# Fitting an antibody to phosphoglycerate mutase

The binder covers a surface of helices and loops where exposed hydrophobic side chains lie among charged ones. That surface belongs to the target, a 2,3-diphosphoglycerate-dependent phosphoglycerate mutase from Bacilli, and the binder is an antibody Fv.

Target sequence: MADLITLTLLRHGITKANQDKRYLGWTDVPLVPEEVERLSAAQGFGEQFDLCITSDLLRSCQTAGLLCPKLERIEIKEFREMHFGAWEMKTYEDLKRNVGYRSWIDAPESTVPPGGESFQEMQQRINAGFQQLRQEVCRRQSKNILLVAHGGVIRYLLMKLSEEEKSFFNWKVSHDAGVRLTWKIDDWKEARKCISLQEVLLTAKGNG

Starting binder: VH: EVTLKESGPALVKPTQTLTLTCTFSGFSLKEPFIFVGWIRQPPGKALEWLANILLFDDEFYNPSLKNRLTISKDTSKNQVVLTMTNMDPVDTATYYCARMKLSKFHVWGQGTMVTVSS VL: DIQMTQSPSSLSASVGDRVTITCLASEDIGNNLAWYQQKPGKAPKLLIYAADILQSGVPSRFSGSGSGTDYTLTISSLQPEDFATYYCQQILDLELTFGGGTKVEIK

A model of the two together, with the target as the first chain:
Amino acid sequence: MADLITLTLLRHGITKANQDKRYLGWTDVPLVPEEVERLSAAQGFGEQFDLCITSDLLRSCQTAGLLCPKLERIEIKEFREMHFGAWEMKTYEDLKRNVGYRSWIDAPESTVPPGGESFQEMQQRINAGFQQLRQEVCRRQSKNILLVAHGGVIRYLLMKLSEEEKSFFNWKVSHDAGVRLTWKIDDWKEARKCISLQEVLLTAKGNG
Amino acid sequence: EVTLKESGPALVKPTQTLTLTCTFSGFSLKEPFIFVGWIRQPPGKALEWLANILLFDDEFYNPSLKNRLTISKDTSKNQVVLTMTNMDPVDTATYYCARMKLSKFHVWGQGTMVTVSS
Amino acid sequence: DIQMTQSPSSLSASVGDRVTITCLASEDIGNNLAWYQQKPGKAPKLLIYAADILQSGVPSRFSGSGSGTDYTLTISSLQPEDFATYYCQQILDLELTFGGGTKVEIK
């Protein structure tokens, strides 16, 4: 059992845009002050990791910095959330009469937000980001990796890396808990699916 | 092809909390999207919408009932759950779950009758 | 929220009659309106969405029309299987609302 590798997927902390139910993709906004305080109180959480990876968006970097203050953070821009284009920072109420938006909601895998990216473009970009993550893991001989990213990124990675057959939209991604994926090292090296999924709470109770 | 089935208690006492489960069948990793709503119908009366859970788990509630309702999605079990607190005999109804698109409710469950009486 | 006022609440008709049911929205809902048929003991069945688009498998005797706040469901020649209750529904707002229903009975 000594030769396991873990990847913990964690969604960034809460922003004002999240509280207001705005589409938040490439628009770069900070965590709300209350969330900064909550994450600062969970600093023991980061001690279980030997590699910390983020997107290049502020909310991702802030979350990682608060949870893993002693680790170097590796930014991989390919782990950005979906680009919502003209719909960035809009709510359902703002967009509800827009025919293109209503069509996108009904068939998001078949359509593209104006000036944004398609579902397929996002997936290809995240695949490239994951290959960069694998290169960093190999170079550093890391065993316990934290990725702080975004809802769409985490949903896609769970769909790609897990044996469970769920659609992209059916994966639950919360701000309150991460998901730890575990591999045997040989399975990881062969790019096989993980052997288990485990919910991970931000409050590491042993460390308070 | 997606199908839906409601499950929960047929009888609930006043003041108790009702928990209903909508279980999905027939979807795959290639299905892009599940929006789910709960609707009820008291005997002989009109349809009344209760709650939705939509894209990225956004939740919407009937304003007249919103303090009594909670909707959640358990994707590990292919389920959507509705909880309604402080049940009263006036809440006696058939409860439906339905998968929706913004233009229509697309697929309905067969419904489950819930009676509230002492 | 958007109120949906449906009329009449009931009607009696004979096989072959033309039946018209109206639905008034409290504000402009564009084409974000659906019509359902419900038979006793059954879940509602979608007939028409986007105000005037017939759902697959629904007979061509059913049609929808209207815009803004005023909408109509028409059955051009009533058949025995059409005796049911009909509901309109708006989906512009995600706080959904239904009309009160129209029961269509045999005369």

HC and LC mark the binder's heavy and light chains, numbered sequentially along each, and numbered residues without a chain label are the target's. All structures and binding outcomes here come from computation, with nothing measured at the bench.

At the start, the HC loops rest on Ile105, Pro108 and Phe169, while the LC loops meet Tyr92, Lys96, Arg97 and Arg102. Each design is built on and compared with the best so far, called the working design.

## 1. What do HC Pro32Gly and LC Gly30Tyr do?

This design is predicted to bind more tightly. In CDR-H1, proline lies against Glu109 and Phe169, whereas glycine makes backbone hydrogen bonds to Ser167 and Asn170, perhaps because the loop can bend more freely. In CDR-L1, tyrosine replaces a glycine with no steady contact, leaning on Arg97 and hydrogen bonding to it.

HC Lys30 also gains a backbone bond to Ser167, though losses include the salt bridge from HC Asp57 to Arg155. Either change could be responsible, and both enter the working design.

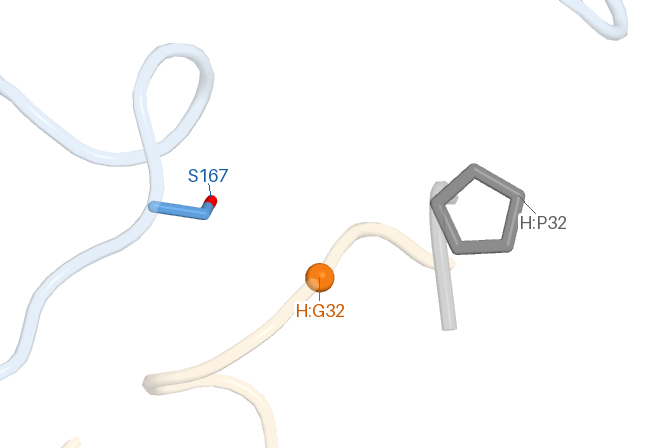
HC Pro32Gly near Ser167, with the old binder laid onto the new pose, the old side chain gray, the new residue orange and the target blue. Here and below, any dashes link polar atoms that lie close in one sampled model; the text follows the consensus of the predictions, so the two can differ.

## 2. How do HC Lys30Arg, LC Asn32Tyr and LC Leu94Ala fare?

The binder is predicted to bind more weakly, so the working design stands. In CDR-H1, arginine keeps lysine's contacts with Glu165 and Ser167, and in CDR-L3, alanine still touches Tyr92. The CDR-L1 tyrosine presses against Arg97 and Arg102 and bonds to the Arg97 backbone, but gives up asparagine's hydrogen bond to Arg102. That loss may outweigh the added packing.

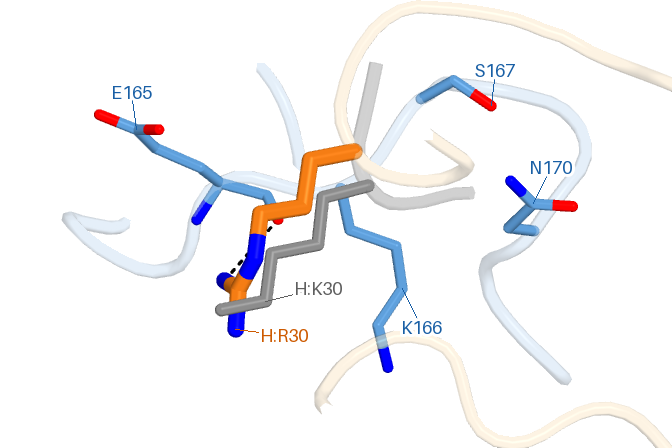
HC Lys30Arg beside Glu165, Lys166, Ser167 and Asn170.

## 3. What follows from HC Leu102Gln and LC Leu92Tyr?

The pair is predicted to bind much more weakly and is dropped. The CDR-H3 leucine sits against Arg102 and Ile105, and the CDR-L3 leucine against Lys96 and Arg97. The variant cannot be placed reliably, so its contacts are unknown. Glutamine may be too polar beside Ile105, or tyrosine too bulky for its site.

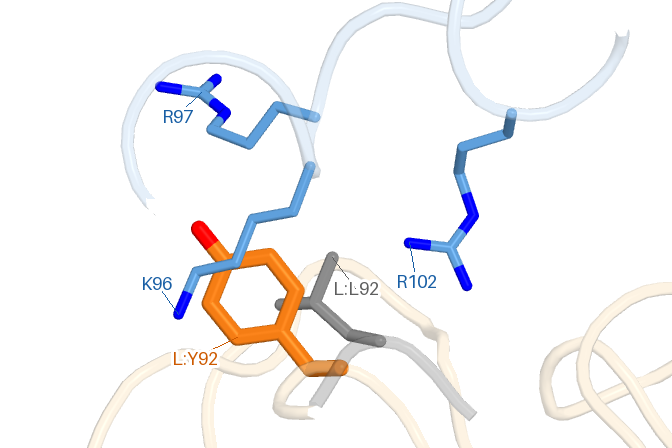
LC Leu92Tyr with Lys96, Arg97 and Arg102.

## 4. What about HC Lys30Asn, HC Phe56Asn and LC Tyr30Phe?

Much weaker binding is predicted, and none is kept. No dependable pose emerges, leaving only the old contacts as clues. HC Lys30 touches Glu165, while HC Phe56 in CDR-H2 nestles against Arg155, Phe168 and Phe169, a surface that small, polar asparagine would probably cover poorly. Phenylalanine at LC 30 also lacks the hydroxyl that may supply the bond to Arg97.

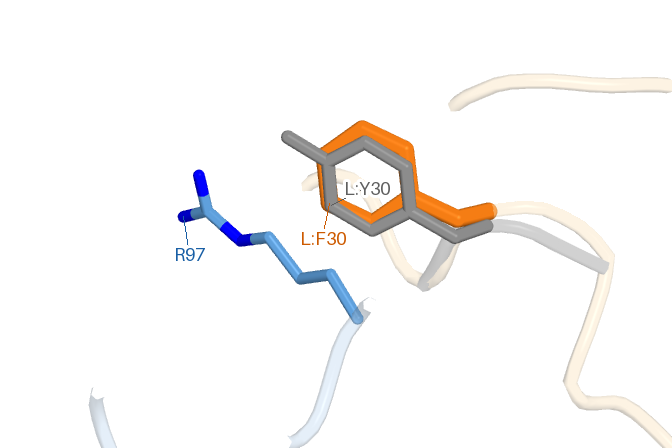
LC Tyr30Phe near Arg97, with the variant laid onto the earlier pose.

## 5. How does binding respond to HC Lys30Ser and HC Leu102Val?

This design is predicted to bind more weakly and is set aside. Serine preserves the contacts with Glu165 and Ser167. Valine still meets Arg102 and Ile105 and adds packing against Asp106, but of leucine's backbone bonds to Arg102 and Asp106, only the latter remains. The missing bond could matter, as could the removal of a positive charge near Glu165.

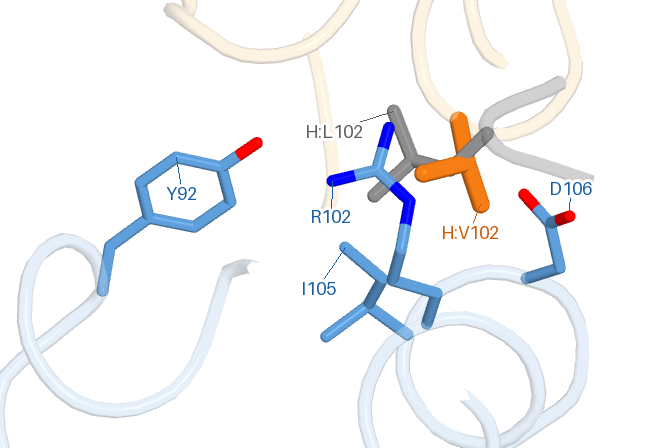
HC Leu102Val among Tyr92, Arg102, Ile105 and Asp106.

## 6. What comes of HC Gly32Pro, HC Ser103Lys and LC Asn32Ser?

The Fv is predicted to bind much more weakly, leaving the working design unchanged. Its placement is uncertain, so explanations are tentative. Proline restricts the backbone and has no amide hydrogen, which could disrupt glycine's bonds to Ser167 and Asn170. Serine at LC 32 may be too short to reach Arg102, and lysine adds bulk and charge in CDR-H3 where HC Ser103 only grazes Asp106.

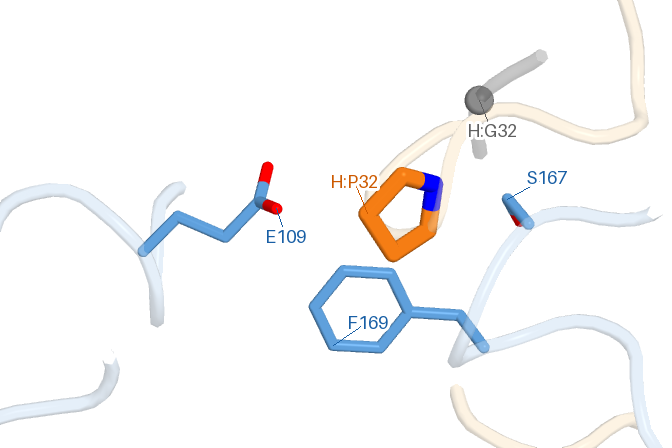
HC Gly32Pro near Glu109, Ser167 and Phe169, with the variant laid onto the earlier pose.

## 7. What do HC Phe35Tyr, HC Lys101Thr and HC Leu102Val do?

With these changes, the binder is predicted to bind more tightly. In CDR-H1, phenylalanine touches Ile105 and Asp106, while tyrosine stays on Ile105 and bonds to its backbone, presumably through the added hydroxyl. In CDR-H3, threonine keeps lysine's contact with Asp106. Valine adds packing against Asp106 and this time retains the backbone bonds to both Arg102 and Asp106. HC Leu55 also reaches Trp104.

The tyrosine's bond is a plausible contributor, though its effect is not isolated. All three changes join the working design.

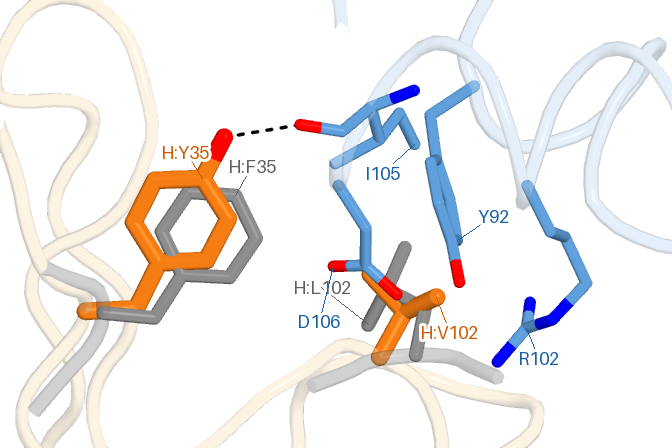
HC Leu102Val and HC Phe35Tyr with Tyr92, Arg102, Ile105 and Asp106.

## 8. How do HC Phe60Tyr, LC Asn32Gln and LC Leu94Ala fare?

The prediction is for much weaker binding, and the changes are discarded. Beforehand, HC Phe60 in CDR-H2 has no steady contact, LC Asn32 bonds to Arg102 and LC Leu94 rests on Tyr92. The variant yields no trustworthy pose, and the old contacts do not explain so large a drop.

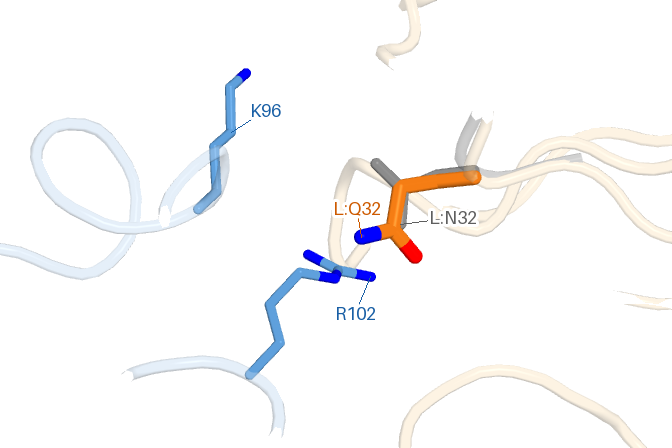
LC Asn32Gln near Lys96 and Arg102, with the variant laid onto the earlier pose.

## 9. What happens with HC Phe56Glu and HC Val102Lys?

This design is predicted to bind much more weakly, so neither change stays. Both put a charge where a hydrophobic side chain fits, one against Phe168 and Phe169, the other against Ile105. No reliable pose shows the new contacts, but burying these charges is probably costly, and Arg102 may also repel the lysine.

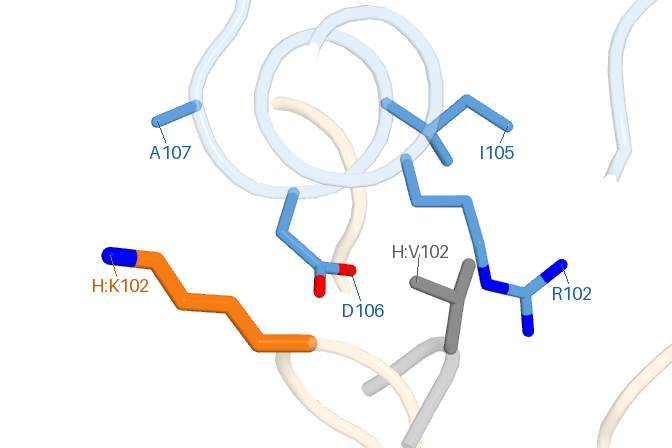
HC Val102Lys near Arg102, Ile105 and Asp106, with the variant laid onto the earlier pose.

## 10. What about HC Gly32Tyr, HC Tyr35Asn and LC Asn32Gln?

The variant is predicted to bind much more weakly and is not kept. Tyrosine at HC 32 holds the backbone bond to Asn170 but loses the one to Ser167. Asparagine at HC 35 only brushes Ile105 and Asp106, giving up the ring's packing and hydrogen bond, and HC Phe33 leaves Pro108. Since LC Gln32 still bonds to Arg102, the HC losses seem the likelier cause.

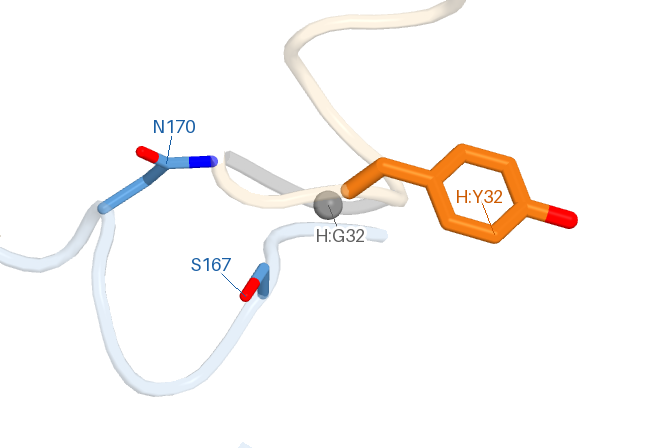
HC Gly32Tyr beside Ser167 and Asn170.

## 11. What follows from LC Asn32Tyr and LC Leu92Ala?

Weaker binding is predicted, and the working design stands. Tyrosine lies against Arg102 without asparagine's hydrogen bond. Alanine loses leucine's packing against Lys96 and Arg97, and its backbone bond moves from Tyr92 to Arg102. LC Tyr30 also stops bonding to Arg97. A methyl group may be too small to cover the long carbon stems of these basic residues.

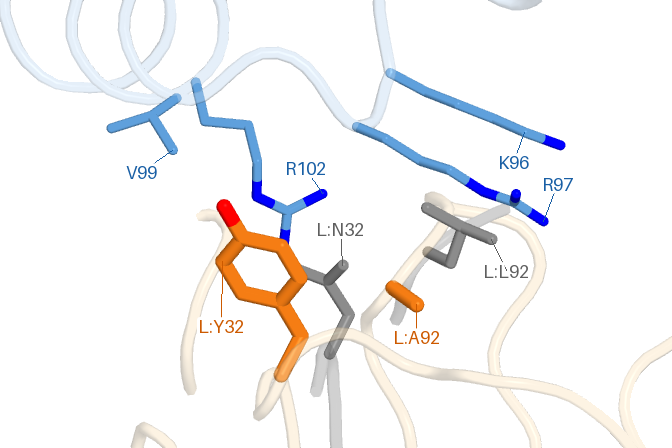
LC Leu92Ala and LC Asn32Tyr with Lys96, Arg97, Val99 and Arg102.

## 12. What comes of HC Gly32His, LC Asn32Arg and LC Leu94Tyr?

This combination is predicted to bind much more weakly and is dropped. Histidine at HC 32, like tyrosine before it, loses the bond to Ser167. Arginine at LC 32 bonds to the Arg97 backbone instead of Arg102 and brings its positive charge close to Arg102, which probably repels it. Tyrosine at LC 94 keeps leucine's contact with Tyr92.

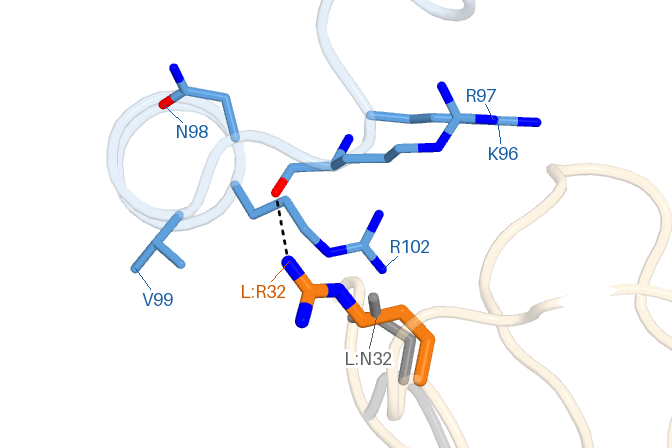
LC Asn32Arg among Lys96, Arg97, Asn98, Val99 and Arg102.

## 13. How does binding respond to HC Val102Glu and LC Asn32Tyr?

The binder is predicted to bind much more weakly, and neither change is retained. Its pose is too uncertain to read. Glutamate would replace valine's hydrophobic contact with a negative charge beside Ile105 and the acidic Asp106, probably a poor match. Tyrosine may again cost LC 32 its hydrogen bond to Arg102.

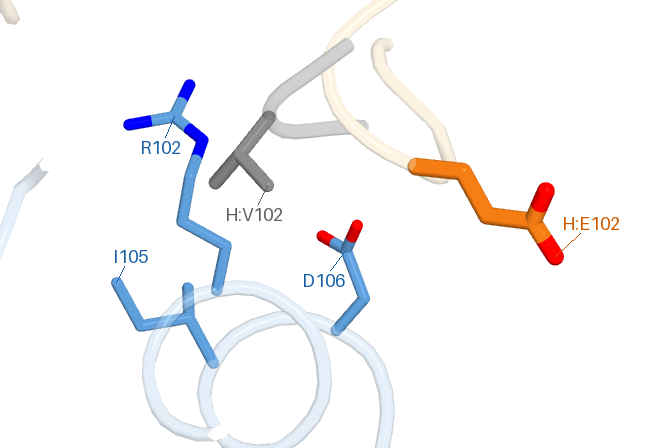
HC Val102Glu near Arg102, Ile105 and Asp106, with the variant laid onto the earlier pose.

## 14. What happens with HC Phe33Pro, HC Asp58Met and LC Leu94Ala?

This design is predicted to bind more tightly and becomes the working design. In CDR-H1, proline keeps phenylalanine's contact with Phe169 but leaves Pro108. In CDR-H2, methionine reaches Tyr23, where aspartate has no steady partner. LC Ala94 stays on Tyr92 and adds a backbone bond to Glu93.

HC Leu29 and HC Glu31 gain backbone bonds to Ser167, while HC Gly32 and HC Lys73 lose their bonds to Asn170. A resettled loop or methionine's hydrophobic contact may explain the gain. The alanine also appears in designs 2 and 8, so its own effect is unclear.

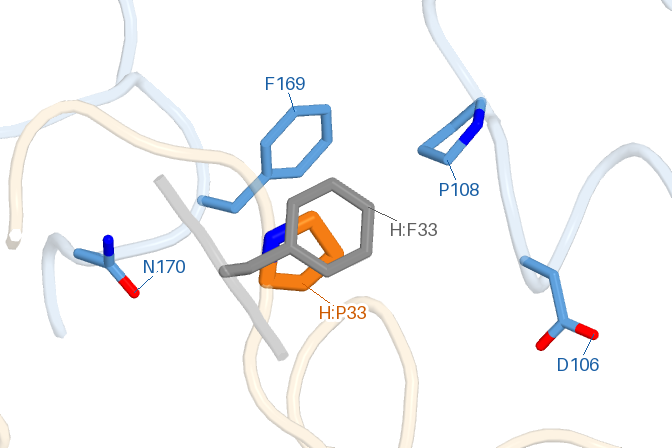
HC Phe33Pro with Asp106, Pro108, Phe169 and Asn170.

## 15. What do HC Tyr35Trp, HC Leu55Gln and LC Asp93Leu do?

The resulting Fv is predicted to bind much more weakly and is set aside. Tryptophan touches Ile105 and Asp106 but lacks tyrosine's hydrogen bond. In CDR-H2, leucine fits against Trp104, Ile105, Pro108 and Phe169, whereas glutamine packs only against Phe169, though it bonds to the Ile105 backbone. In CDR-L3, the new leucine meets Tyr92 and Ile105 but forfeits aspartate's salt bridge to Lys96. Any of these losses could contribute.

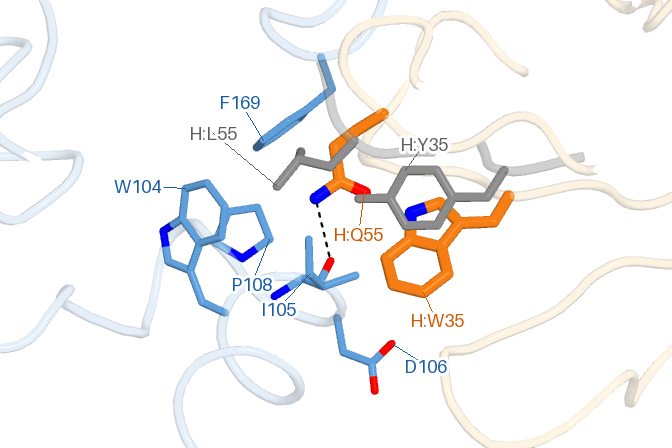
HC Leu55Gln and HC Tyr35Trp with Trp104, Ile105, Asp106, Pro108 and Phe169.

## 16. How do LC Asn32Gln, LC Ile91Thr and LC Glu95Tyr fare?

This design is predicted to bind about as tightly as the working design, which stays in place. Glutamine keeps the hydrogen bond to Arg102 and adds some packing. In CDR-L3, threonine preserves isoleucine's bond to Arg102, probably because it comes from the backbone, and neither residue at LC 95 makes steady contact.

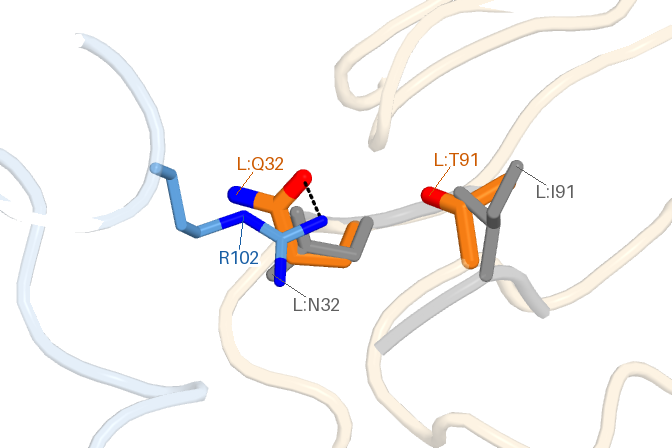
LC Ile91Thr and LC Asn32Gln beside Arg102.

## Which design comes out best?

Design 14 does, and it is predicted to bind much more tightly than the start, with a confidently modelled interface. It carries HC Pro32Gly, HC Phe33Pro, HC Phe35Tyr, HC Asp58Met, HC Lys101Thr, HC Leu102Val, LC Gly30Tyr and LC Leu94Ala.

Final binder: VH: EVTLKESGPALVKPTQTLTLTCTFSGFSLKEGPIYVGWIRQPPGKALEWLANILLFDMEFYNPSLKNRLTISKDTSKNQVVLTMTNMDPVDTATYYCARMTVSKFHVWGQGTMVTVSS VL: DIQMTQSPSSLSASVGDRVTITCLASEDIYNNLAWYQQKPGKAPKLLIYAADILQSGVPSRFSGSGSGTDYTLTISSLQPEDFATYYCQQILDAELTFGGGTKVEIK

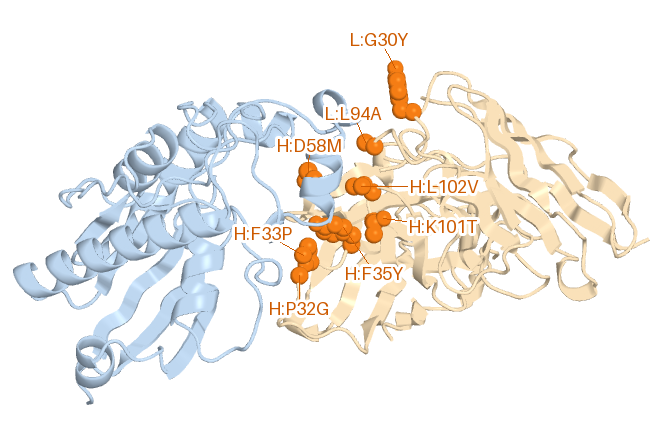
The whole final complex, with the target pale blue, the binder pale orange and side chains that differ from the start as orange spheres.

## What does this target want from a binder?

The changes come in groups, so preferences at single positions are inferences. The predictions favor hydrophobic cover for the patch around Trp104, Ile105 and Phe169, supplied by leucine at HC 55, phenylalanine at HC 56 and valine or leucine at HC 102. They also favor tyrosines that both pack and hydrogen bond, at HC 35 against Ile105 and at LC 30 against Arg97.

Around that patch, the favored design has glycine at HC 32, in a loop whose backbone bonds to Ser167 and Asn170, and methionine at HC 58 against Tyr23. It offers Arg102 a neutral amide at LC 32, covers Lys96 and Arg97 with LC Leu92, and pairs Lys96 with LC Asp93.

The predictions argue against polar or charged side chains at HC 55, HC 56 and HC 102, bulky ones at HC 32, tyrosine or arginine at LC 32, and replacements at HC 35 that give up the bond to the Ile105 backbone.